# Mutations in a minibinder against a DUF4426 domain-containing protein

The target, a DUF4426 domain-containing protein: MTFLRSMLISTLASLAIFCSSTSYAEQMLETTDYQIHYNAFNTMMVIPEVAQALGFTRARNRALLNVSILDADTKQPMMAMVKGQRKNLLGQSYALEFQQVVEQGAIYYIAELRFSEAEMWKFDIQVQPDPHAPAIPLKFTQTFYIEQAN

The starting binder: SPISKEKFEELQEKALDALEPSFLRIVDAIKKNMPNPQNQQISLALFRRKFRKMLEIIESGDVEAFRETVEDLRERQKVLREVAEDILEEMDQ

Modelled complex:
């Protein structure tokens, strides 16, 4: 059980680093009540040992999409209903299958997706932190490239 | 023949002892190979969740769930295969 406590410190430090590391991933939708952060990265950025330990498919044509929600004032992480779809330029539409990951003061909504070389996807995601309020639309476009093998 | 409580606890400790260095190695690998802070954080969160769920099963006292977890480790993690095989063999004695 002793090594589980050391994981707590890493999570908190990473949250603090977010403000200082804006040059990489400042994809955010700010509203009056919320900050909605979103980011996608190719699974090839994860070395084989890590991918195996995490149990996901490391492939040149697969990415992980993260959505996370913070209270705009307190910066506290928030749970939300997160659902959506992505559409390519051919009009093919696929649902995003989000799973919730709650670890030591962080809440992430993670979806795995497949893509082809230089494929552009339009994302249409609905984020609903308050079930009695309208969902917040999160829409963005991202082009994905097949990663070179290391 | 049912495994004794004392033998099962011994095998639980053996599994936990093997897992500790594996956990530390994966955390280190994530930190070294993922310079983007958000990507690193997500990967660490996913790994902690997976590892925590595995530890909960190992510590639960559920002998069949323990066996299934050790069988999965044998199949999926090369560095743990020999220890996993030893544990499974001892469970069948």
């Amino acid at each position: 059980m002793t090594f589980l406590r050391s994981m707590l410190i890493s999570t908190l430090a990473s949250l603090a680093i977010f403000c200082s590391s804006t040059s990489y991933a400042e994809q955010m939708l700010e509203t009056t009540d919320y900050q909605i952060h979103y980011n996608a990265f190719n699974t090839m950025m994860v070395i084989p040992e890590v991918a195996q330990a995490l149990g996901f498919t490391r492939a040149r044509n697969r990415a992980l999409l993260n959505v996370s929600i913070l209270d705009a004032d307190t910066k506290q992480p928030m749970m939300a209903m997160v659902k959506g779809q992505r559409k390519n330029l051919l009009g093919q539409s696929y649902a995003l299958e989000f799973q919730q990951v709650v670890e030591q003061g962080a809440i992430y909504y993670i979806a795995e997706l497949r893509f082809s070389e230089a494929e552009m996807w339009k994302f249409d995601i609905q984020v609903q932190p308050d079930p009695h309020a309208p969902a917040i639309p999160l829409k963005f476009t991202q082009t994905f490239y097949i990663e070179q093998a290391n | 023949s049912p495994i004794s409580k004392e033998k099962f606890e011994e095998l639980q400790e053996k599994a936990l002892d093997a897992l500790e260095p594996s956990f530390l190695r994966i955390v280190d690998a994530i930190k070294k190979n993922m310079p983007n802070p958000q990507n690193q954080q997500i990967s660490l969160a996913l790994f902690r969740r997976k590892f925590r769920k595995m530890l909960e099963i190992i510590e639960s006292g559920d002998v069949e769930a323990f066996r299934e977890t050790v069988e999965d480790l044998r199949e999926r993690q090369k560095v743990l295969r020999e220890v996993a095989e030893d544990i499974l063999e001892e469970m069948d004695q």

Every structure here, and every verdict on whether a mutation strengthens, weakens or maintains binding, comes from computation rather than measurement.

## Trial 1: alanine in place of Phe47

Q: The starting binder is the first reference. How does alanine in place of its Phe47, in helix 2, compare?

A: It scores above the reference and replaces it. The phenylalanine lies against target Ala53 and Leu54, whereas alanine only grazes Leu54. Binder Gln77 gains contact with target Ala53 as binder Lys50 loses it. The ring may be too bulky for the binder to settle well against this target helix.

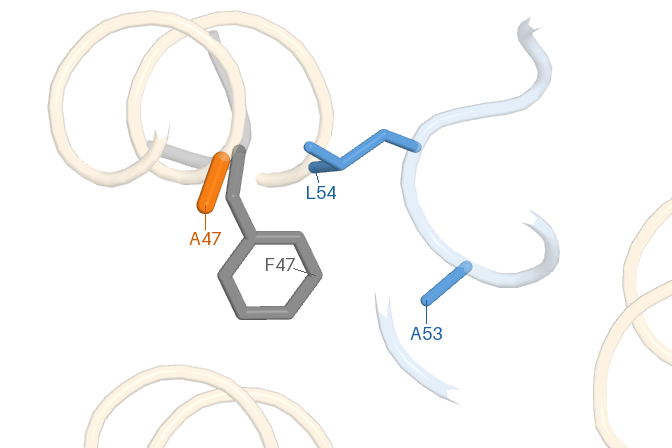
Alanine (orange) in place of binder Phe47 (gray), with target Ala53 and Leu54 in blue. Dashes in these pictures mark polar contacts in a single prediction; only those that persist from model to model count as bonds in the text.

## Trial 2: proline in place of Ala29, asparagine in place of Arg49

Q: What happens with proline in place of binder Ala29, in helix 1, and asparagine in place of Arg49, in helix 2?

A: The pair scores below the reference and is dropped. Proline presses on target Ile47, which alanine only brushes. Asparagine keeps the arginine's contact with target Val101 but loses its hydrogen bonds to Gln99, Gln100 and Glu103. Binder Asn33 also leaves target Ile47, and binder Arg52 loses its salt bridge to target Glu103. Proline lacks a backbone amide hydrogen and may distort the helix, but this trial cannot separate the mutations.

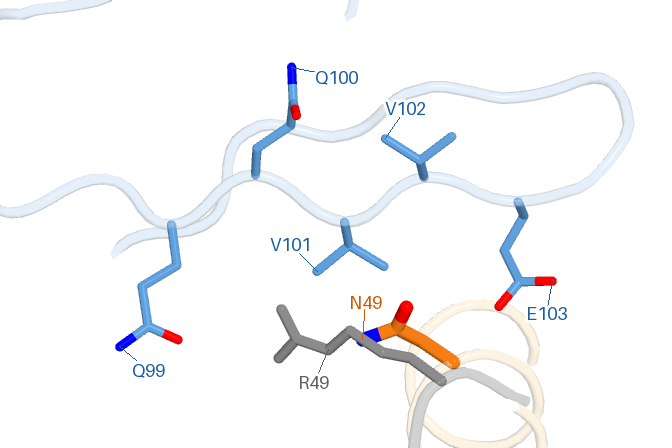
Asparagine in place of binder Arg49, with target Gln99, Gln100, Val101 and Glu103.

## Trial 3: histidine in place of Ala45

Q: How does the binder fare with histidine in place of Ala45, in helix 2?

A: It scores far below the reference, so alanine stays. The alanine's methyl group rests against target Glu103 and Tyr108. An imidazole ring probably does not fit there, although the variant cannot be placed reliably on the target and its contacts are unknown.

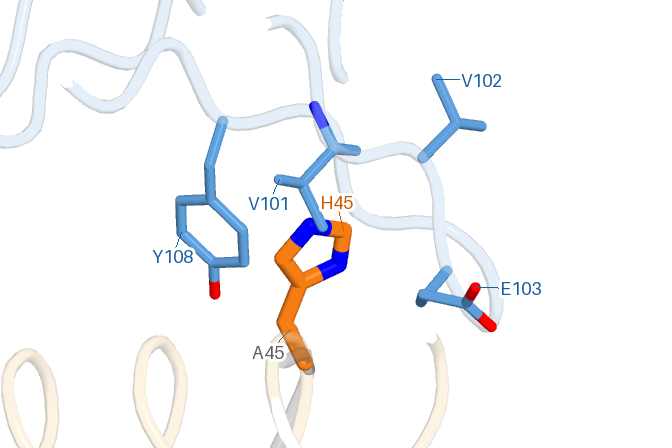
Histidine in place of binder Ala45, overlaid on the earlier design's pose, with target Val101, Glu103 and Tyr108.

## Trial 4: leucine in place of Ala29, proline in place of Lys78

Q: What comes of leucine in place of binder Ala29, in helix 1, with proline in place of Lys78, in helix 4?

A: This variant scores above the reference, and both mutations are carried forward. Alanine only skims target Ile47 and Val50, while leucine sits against both and reaches Glu49. Proline lightly touches target Gln52, where lysine has no lasting partner. Binder Glu13 gains a hydrogen bond to target Thr2, while binder Ile26 leaves target Glu49 and binder Arg76 loses a backbone hydrogen bond to target Gln52. Leucine's fuller hydrophobic contact is a plausible cause, but neither mutation is tested alone.

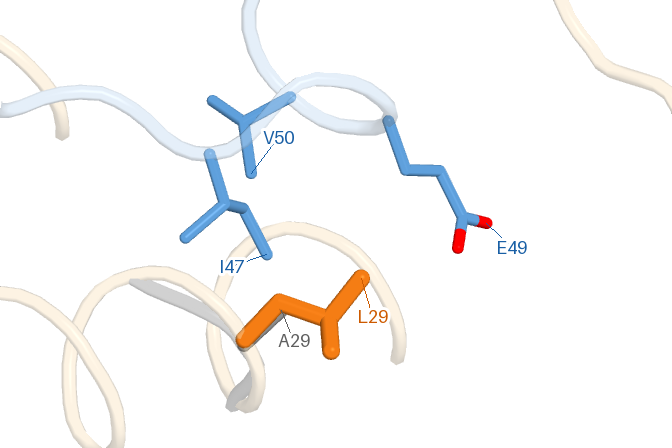
Leucine in place of binder Ala29, with the old binder overlaid on the new pose beside target Ile47, Glu49 and Val50.

## Trial 5: isoleucine in place of Ser43

Q: Where does isoleucine in place of Ser43, in helix 2, leave the binder?

A: It scores far above the reference and becomes the new one. Serine makes only glancing contact with target Phe41, Val46 and Leu54, while isoleucine nestles against target Phe41, Val46 and Phe56. A branched hydrocarbon presumably fills this nonpolar patch as a small hydroxyl side chain cannot. Elsewhere, binder Gln38 gains a hydrogen bond to target Glu26, binder Arg76 meets target Gly55, and binder Glu13 leaves target Thr2.

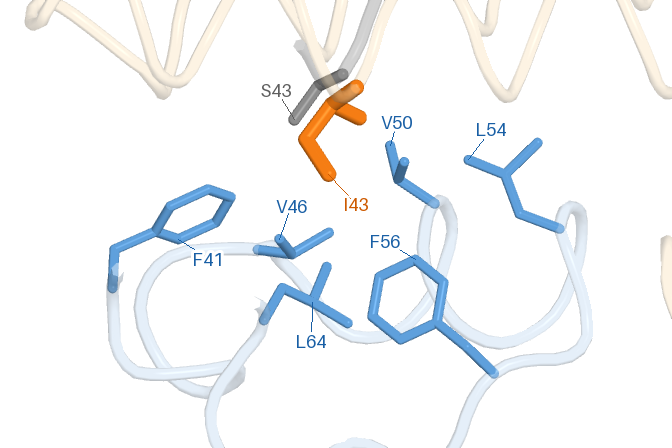
Isoleucine in place of binder Ser43, with target Phe41, Val46, Leu54 and Phe56.

## Trial 6: aspartate in place of Asn36

Q: What is the effect of aspartate in place of Asn36, in the binder loop before helix 2?

A: The variant scores about level with the reference and is not kept. Asparagine rests on target Tyr24, but aspartate finds no stable partner. Binder Pro37 also leaves that tyrosine, and binder Gln38 loses its bond to target Glu26, which suggests that these contacts contribute little.

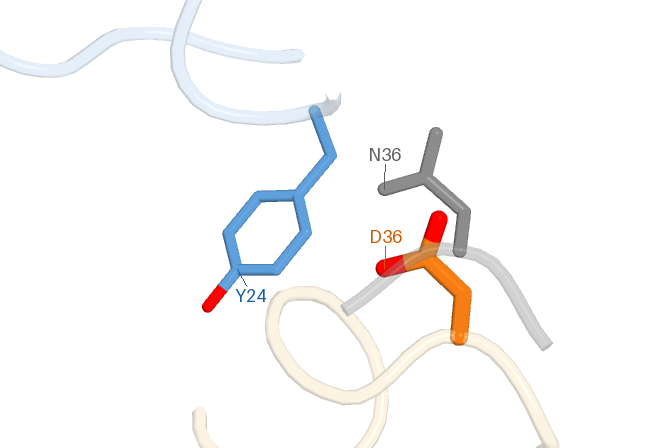
Aspartate in place of binder Asn36, with target Tyr24.

## Trial 7: asparagine in place of Ile43

Q: How does asparagine in place of binder Ile43, in helix 2, compare?

A: It scores far below the reference, and isoleucine remains. Close packing with target Phe41, Val46 and Phe56 fades to light touches. Binder Ile42 loses target Phe41 and binder Ala47 loses target Leu54, while new helix 1 contacts with target Leu4, Leu8 and Thr11 fail to compensate. A polar amide is probably costly to bury among side chains that offer it no hydrogen bonds.

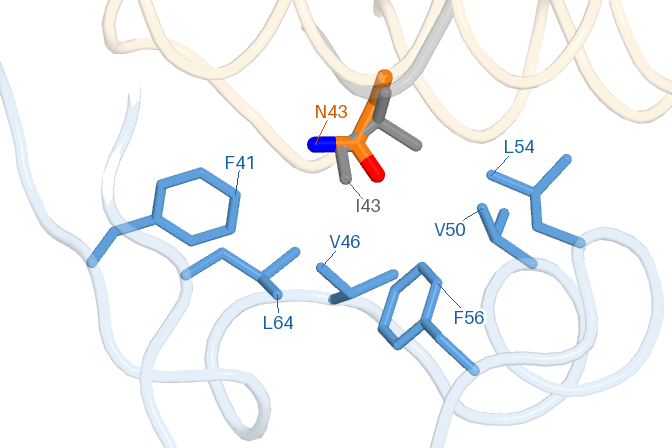
Asparagine in place of binder Ile43, with target Phe41, Val46, Val50, Leu54 and Phe56.

## Trial 8: lysine in place of Arg52

Q: What does lysine in place of Arg52, in helix 2, do for the binder?

A: It scores on a par with the reference, which stands. Lysine keeps the positive charge but not the arginine's salt bridge to target Glu103. The pose shifts, and binder Arg48 also leaves that glutamate. The bridge appears dispensable.

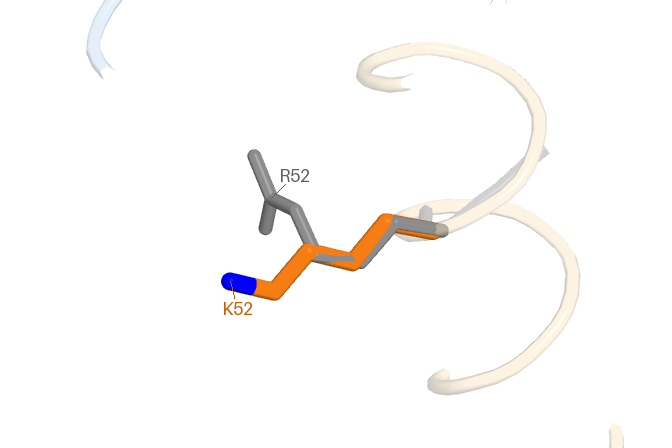
Lysine in place of binder Arg52, with the old binder overlaid on the new pose.

## Trial 9: tyrosine in place of Phe23, threonine in place of Arg49

Q: What follows from tyrosine in place of binder Phe23, in helix 1, and threonine in place of Arg49, in helix 2?

A: Together they score about even with the reference, and neither is kept. Tyrosine gives up the phenylalanine's contact with target Leu12. Threonine loses the arginine's contacts with target Gln99 and Val101 but hydrogen-bonds to Glu103. Neither original side chain seems essential, though opposing effects could cancel.

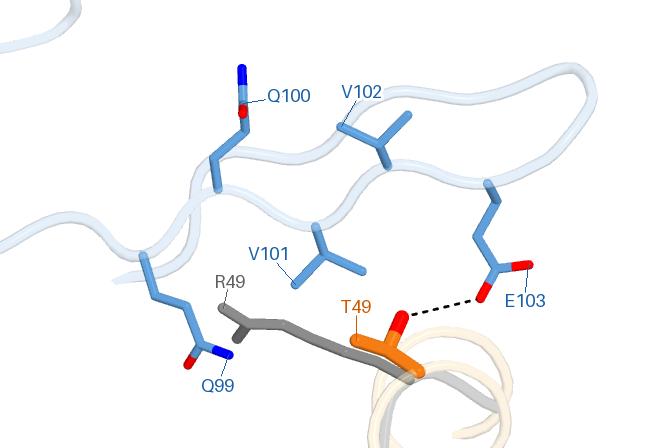
Threonine in place of binder Arg49, with target Gln99, Val101 and Glu103.

## Trial 10: lysine in place of Glu13, phenylalanine in place of Leu55

Q: How does the binder respond to lysine in place of Glu13, in helix 1, with phenylalanine in place of Leu55, in helix 2?

A: It roughly ties with the reference, so both mutations are left behind. The glutamate's faint touch on target Thr2 and the leucine's packing on target Leu8 disappear, and neither replacement holds a contact. Binder Arg48 gains a hydrogen bond to target Gln104. The lost contacts may be minor, or offset by this gain.

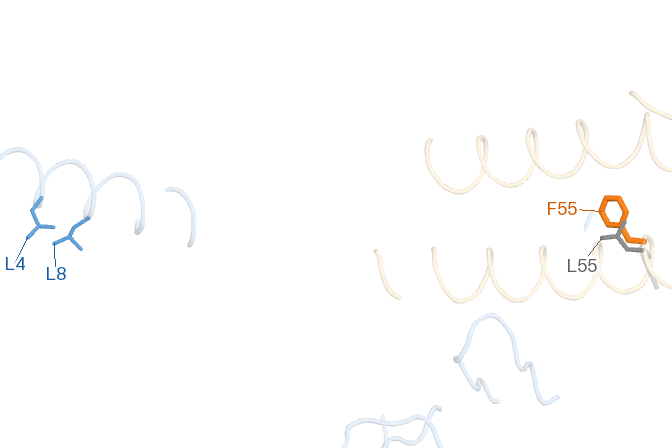
Phenylalanine in place of binder Leu55, with target Leu4 and Leu8.

## Trial 11: alanine in place of Arg48

Q: What happens with alanine in place of binder Arg48, in helix 2?

A: The score is essentially unchanged, and the reference stays. Arginine lies against target Ala16 and Glu103, and alanine still reaches Glu103. Binder Gln38 trades its bond to target Glu26 for contact with Tyr24, and binder Ile42 leaves target Tyr108. The arginine's length and charge seem unnecessary.

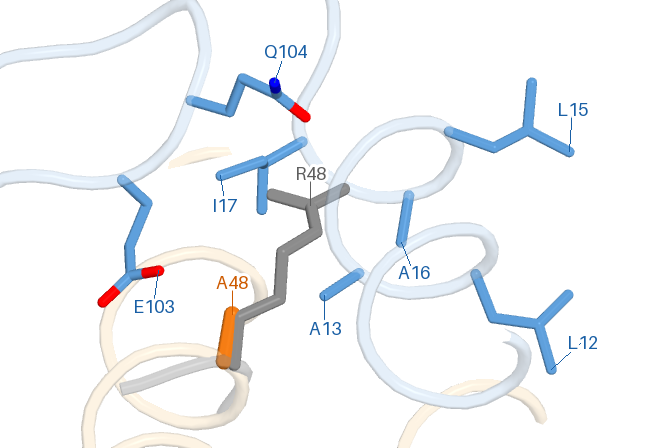
Alanine in place of binder Arg48, with target Ala16, Glu103 and Gln104.

## Trial 12: glutamine in place of Asn36

Q: How does glutamine in place of the binder's loop residue Asn36 fare?

A: It scores about level with the reference and is set aside. The longer amide leaves target Tyr24 and just brushes Met45. Binder Phe23 and Gln41 pick up target Thr11 and Cys19, respectively. As with aspartate, losing this position's tyrosine contact appears to cost little.

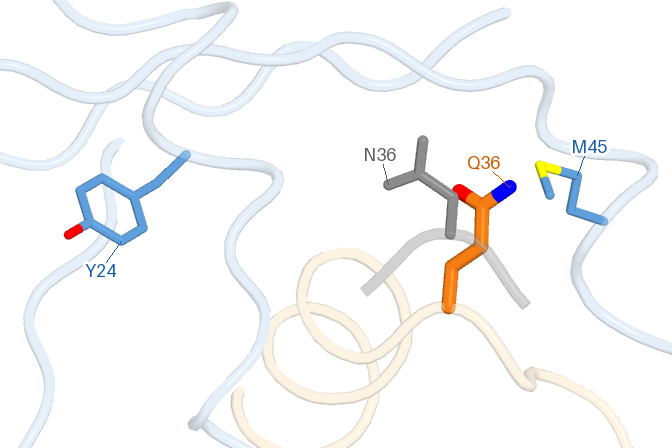
Glutamine in place of binder Asn36, with target Tyr24 and Met45.

## Trial 13: arginine in place of Gln41

Q: What results from arginine in place of binder Gln41, in helix 2?

A: The variant scores much the same as the reference and is not adopted. Glutamine hardly reaches target Tyr108, whereas arginine forms a salt bridge with target Glu26. The attraction may only repay the cost of stripping water from the charges and restraining a flexible side chain.

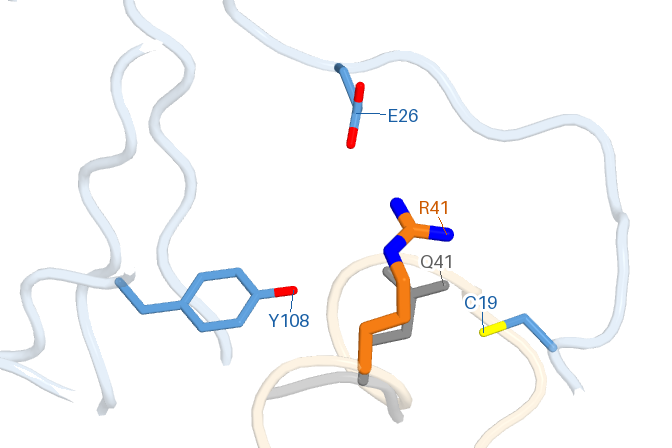
Arginine in place of binder Gln41, with target Cys19, Glu26 and Tyr108.

## Trial 14: asparagine in place of Lys50

Q: Where does asparagine in place of Lys50, in helix 2, put the binder?

A: It scores about even with the reference, and lysine is retained. Both side chains lean on target Leu54, so that contact apparently needs neither a charge nor a long chain. Binder Gln38 again loses its bond to target Glu26 without evident cost.

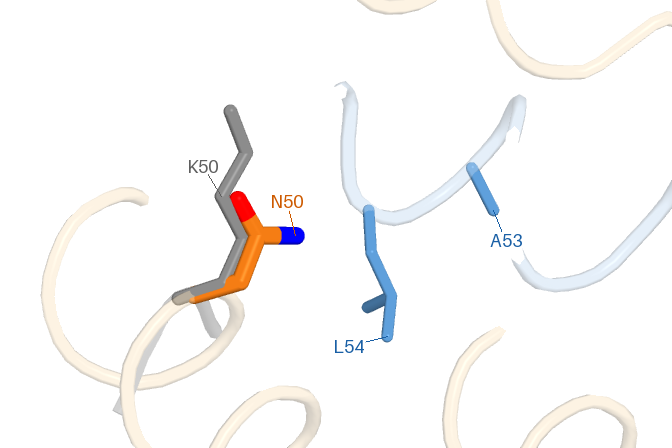
Asparagine in place of binder Lys50, with target Ala53 and Leu54.

## Trial 15: valine in place of Ile43, methionine in place of Lys50

Q: What comes of valine in place of Ile43 and methionine in place of Lys50, both in binder helix 2?

A: Scoring below the reference, the pair is discarded. Valine keeps target Phe41 but loses the isoleucine's packing on Val46 and Phe56. Methionine, like lysine, contacts target Leu54, though binder Ala47 no longer does. Valine is one carbon smaller than isoleucine and may underfill the patch, but a contribution from methionine cannot be excluded.

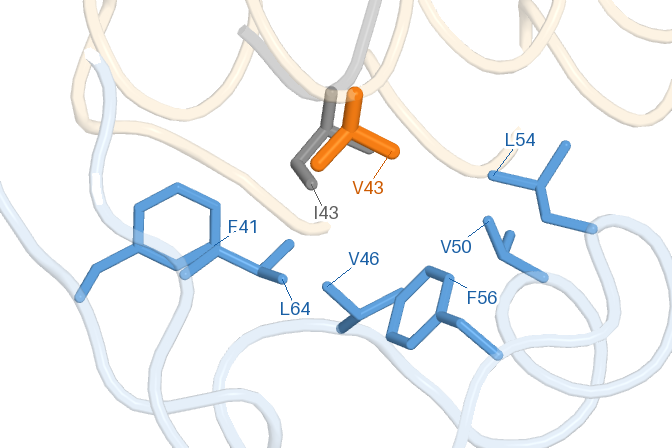
Valine in place of binder Ile43, with target Phe41, Val46 and Phe56.

## Trial 16: aspartate in place of Glu20

Q: What is the effect of aspartate in place of binder Glu20, in helix 1?

A: It scores on a par with the reference, which is kept. Glutamate rests against target Leu8, while the shorter aspartate carries the same charge and only grazes target Arg5 and Leu8. This packing seems to add little to predicted binding.

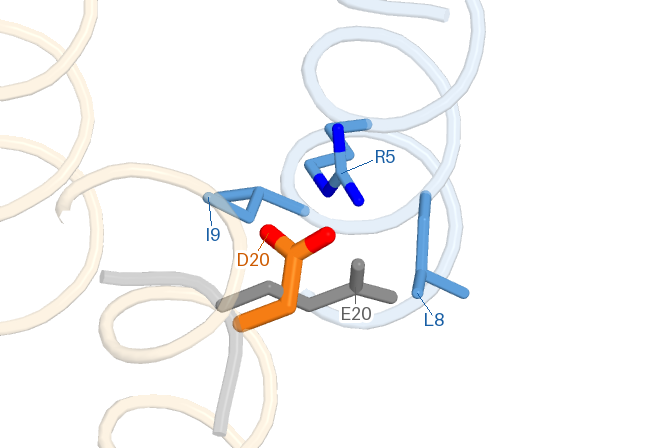
Aspartate in place of binder Glu20, with target Arg5, Leu8 and Ile9.

## Trial 17: leucine in place of Phe8

Q: How does the binder do with leucine in place of Phe8, in helix 1?

A: The result is a near tie with the reference, and phenylalanine stays. Neither residue touches the target consistently, and exchanging one hydrophobic side chain for another here presumably disturbs the binder little.

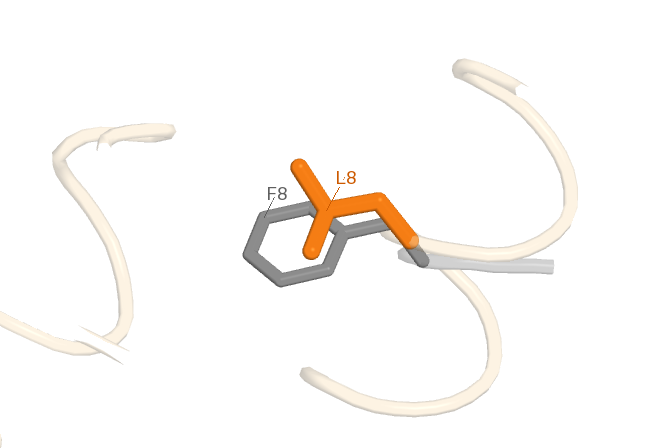
Leucine in place of binder Phe8, with no target residue near enough to draw.

## Trial 18: alanine in place of Arg49

Q: How does alanine in place of binder Arg49, in helix 2, compare?

A: It scores about level with the reference and is not carried forward. The hydrogen bonds to target Gln99 and Glu103 vanish, packing on Val101 becomes marginal, and binder Arg52 loses its salt bridge. This polar network therefore seems expendable, which points toward proline as the cause in trial 2 without ruling out asparagine.

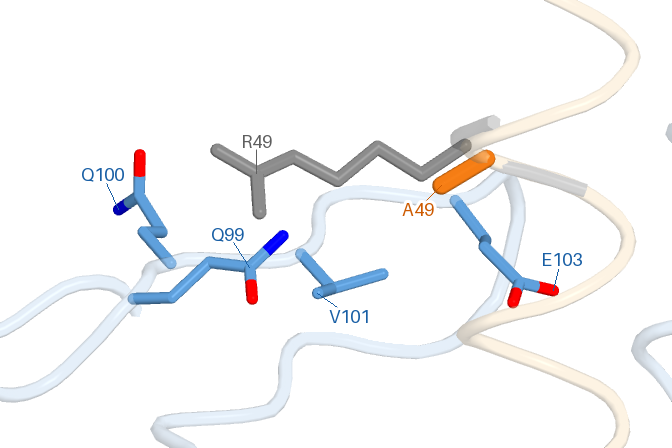
Alanine in place of binder Arg49, with target Gln99, Gln100, Val101 and Glu103.

## The design with Leu29, Ile43, Ala47 and Pro78

The best design overall is the reference set in trial 5. It has leucine in place of Ala29, isoleucine in place of Ser43, alanine in place of Phe47 and proline in place of Lys78. It scores far above the start, and its interface is predicted with confidence.

Its sequence: SPISKEKFEELQEKALDALEPSFLRIVDLIKKNMPNPQNQQIILALARRKFRKMLEIIESGDVEAFRETVEDLRERQPVLREVAEDILEEMDQ

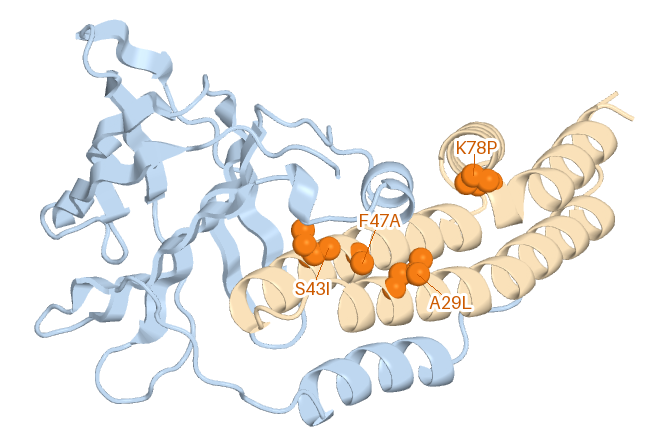
The whole complex, with the target pale blue, the binder pale orange and the side chains that differ from the start as orange spheres.

## What this target wants from a binder

The predictions favor well-fitted hydrophobic packing on the target surface formed by Phe41, Val46, Ile47, Val50, Leu54 and Phe56. Binder position 43 is the clearest case: isoleucine scores far above serine or asparagine, and even valine may be too small. Leucine appears to suit binder position 29, against target Ile47 and Val50, although its gain cannot be separated from that of binder Pro78. Binder Ile26, Ile30, Met34, Ile42 and Leu46 add nonpolar contacts in the model but are untested.

At binder positions 45 and 47, the predictions favor small side chains, with alanine scoring above the ring tried at each. They are largely indifferent to the polar contacts tested at binder positions 36, 41, 48, 49 and 52, where adding or removing a salt bridge or hydrogen bond changes little. They argue against a polar residue at binder position 43, bulky rings at 45 or 47 and, less certainly, proline within helix 1 at position 29.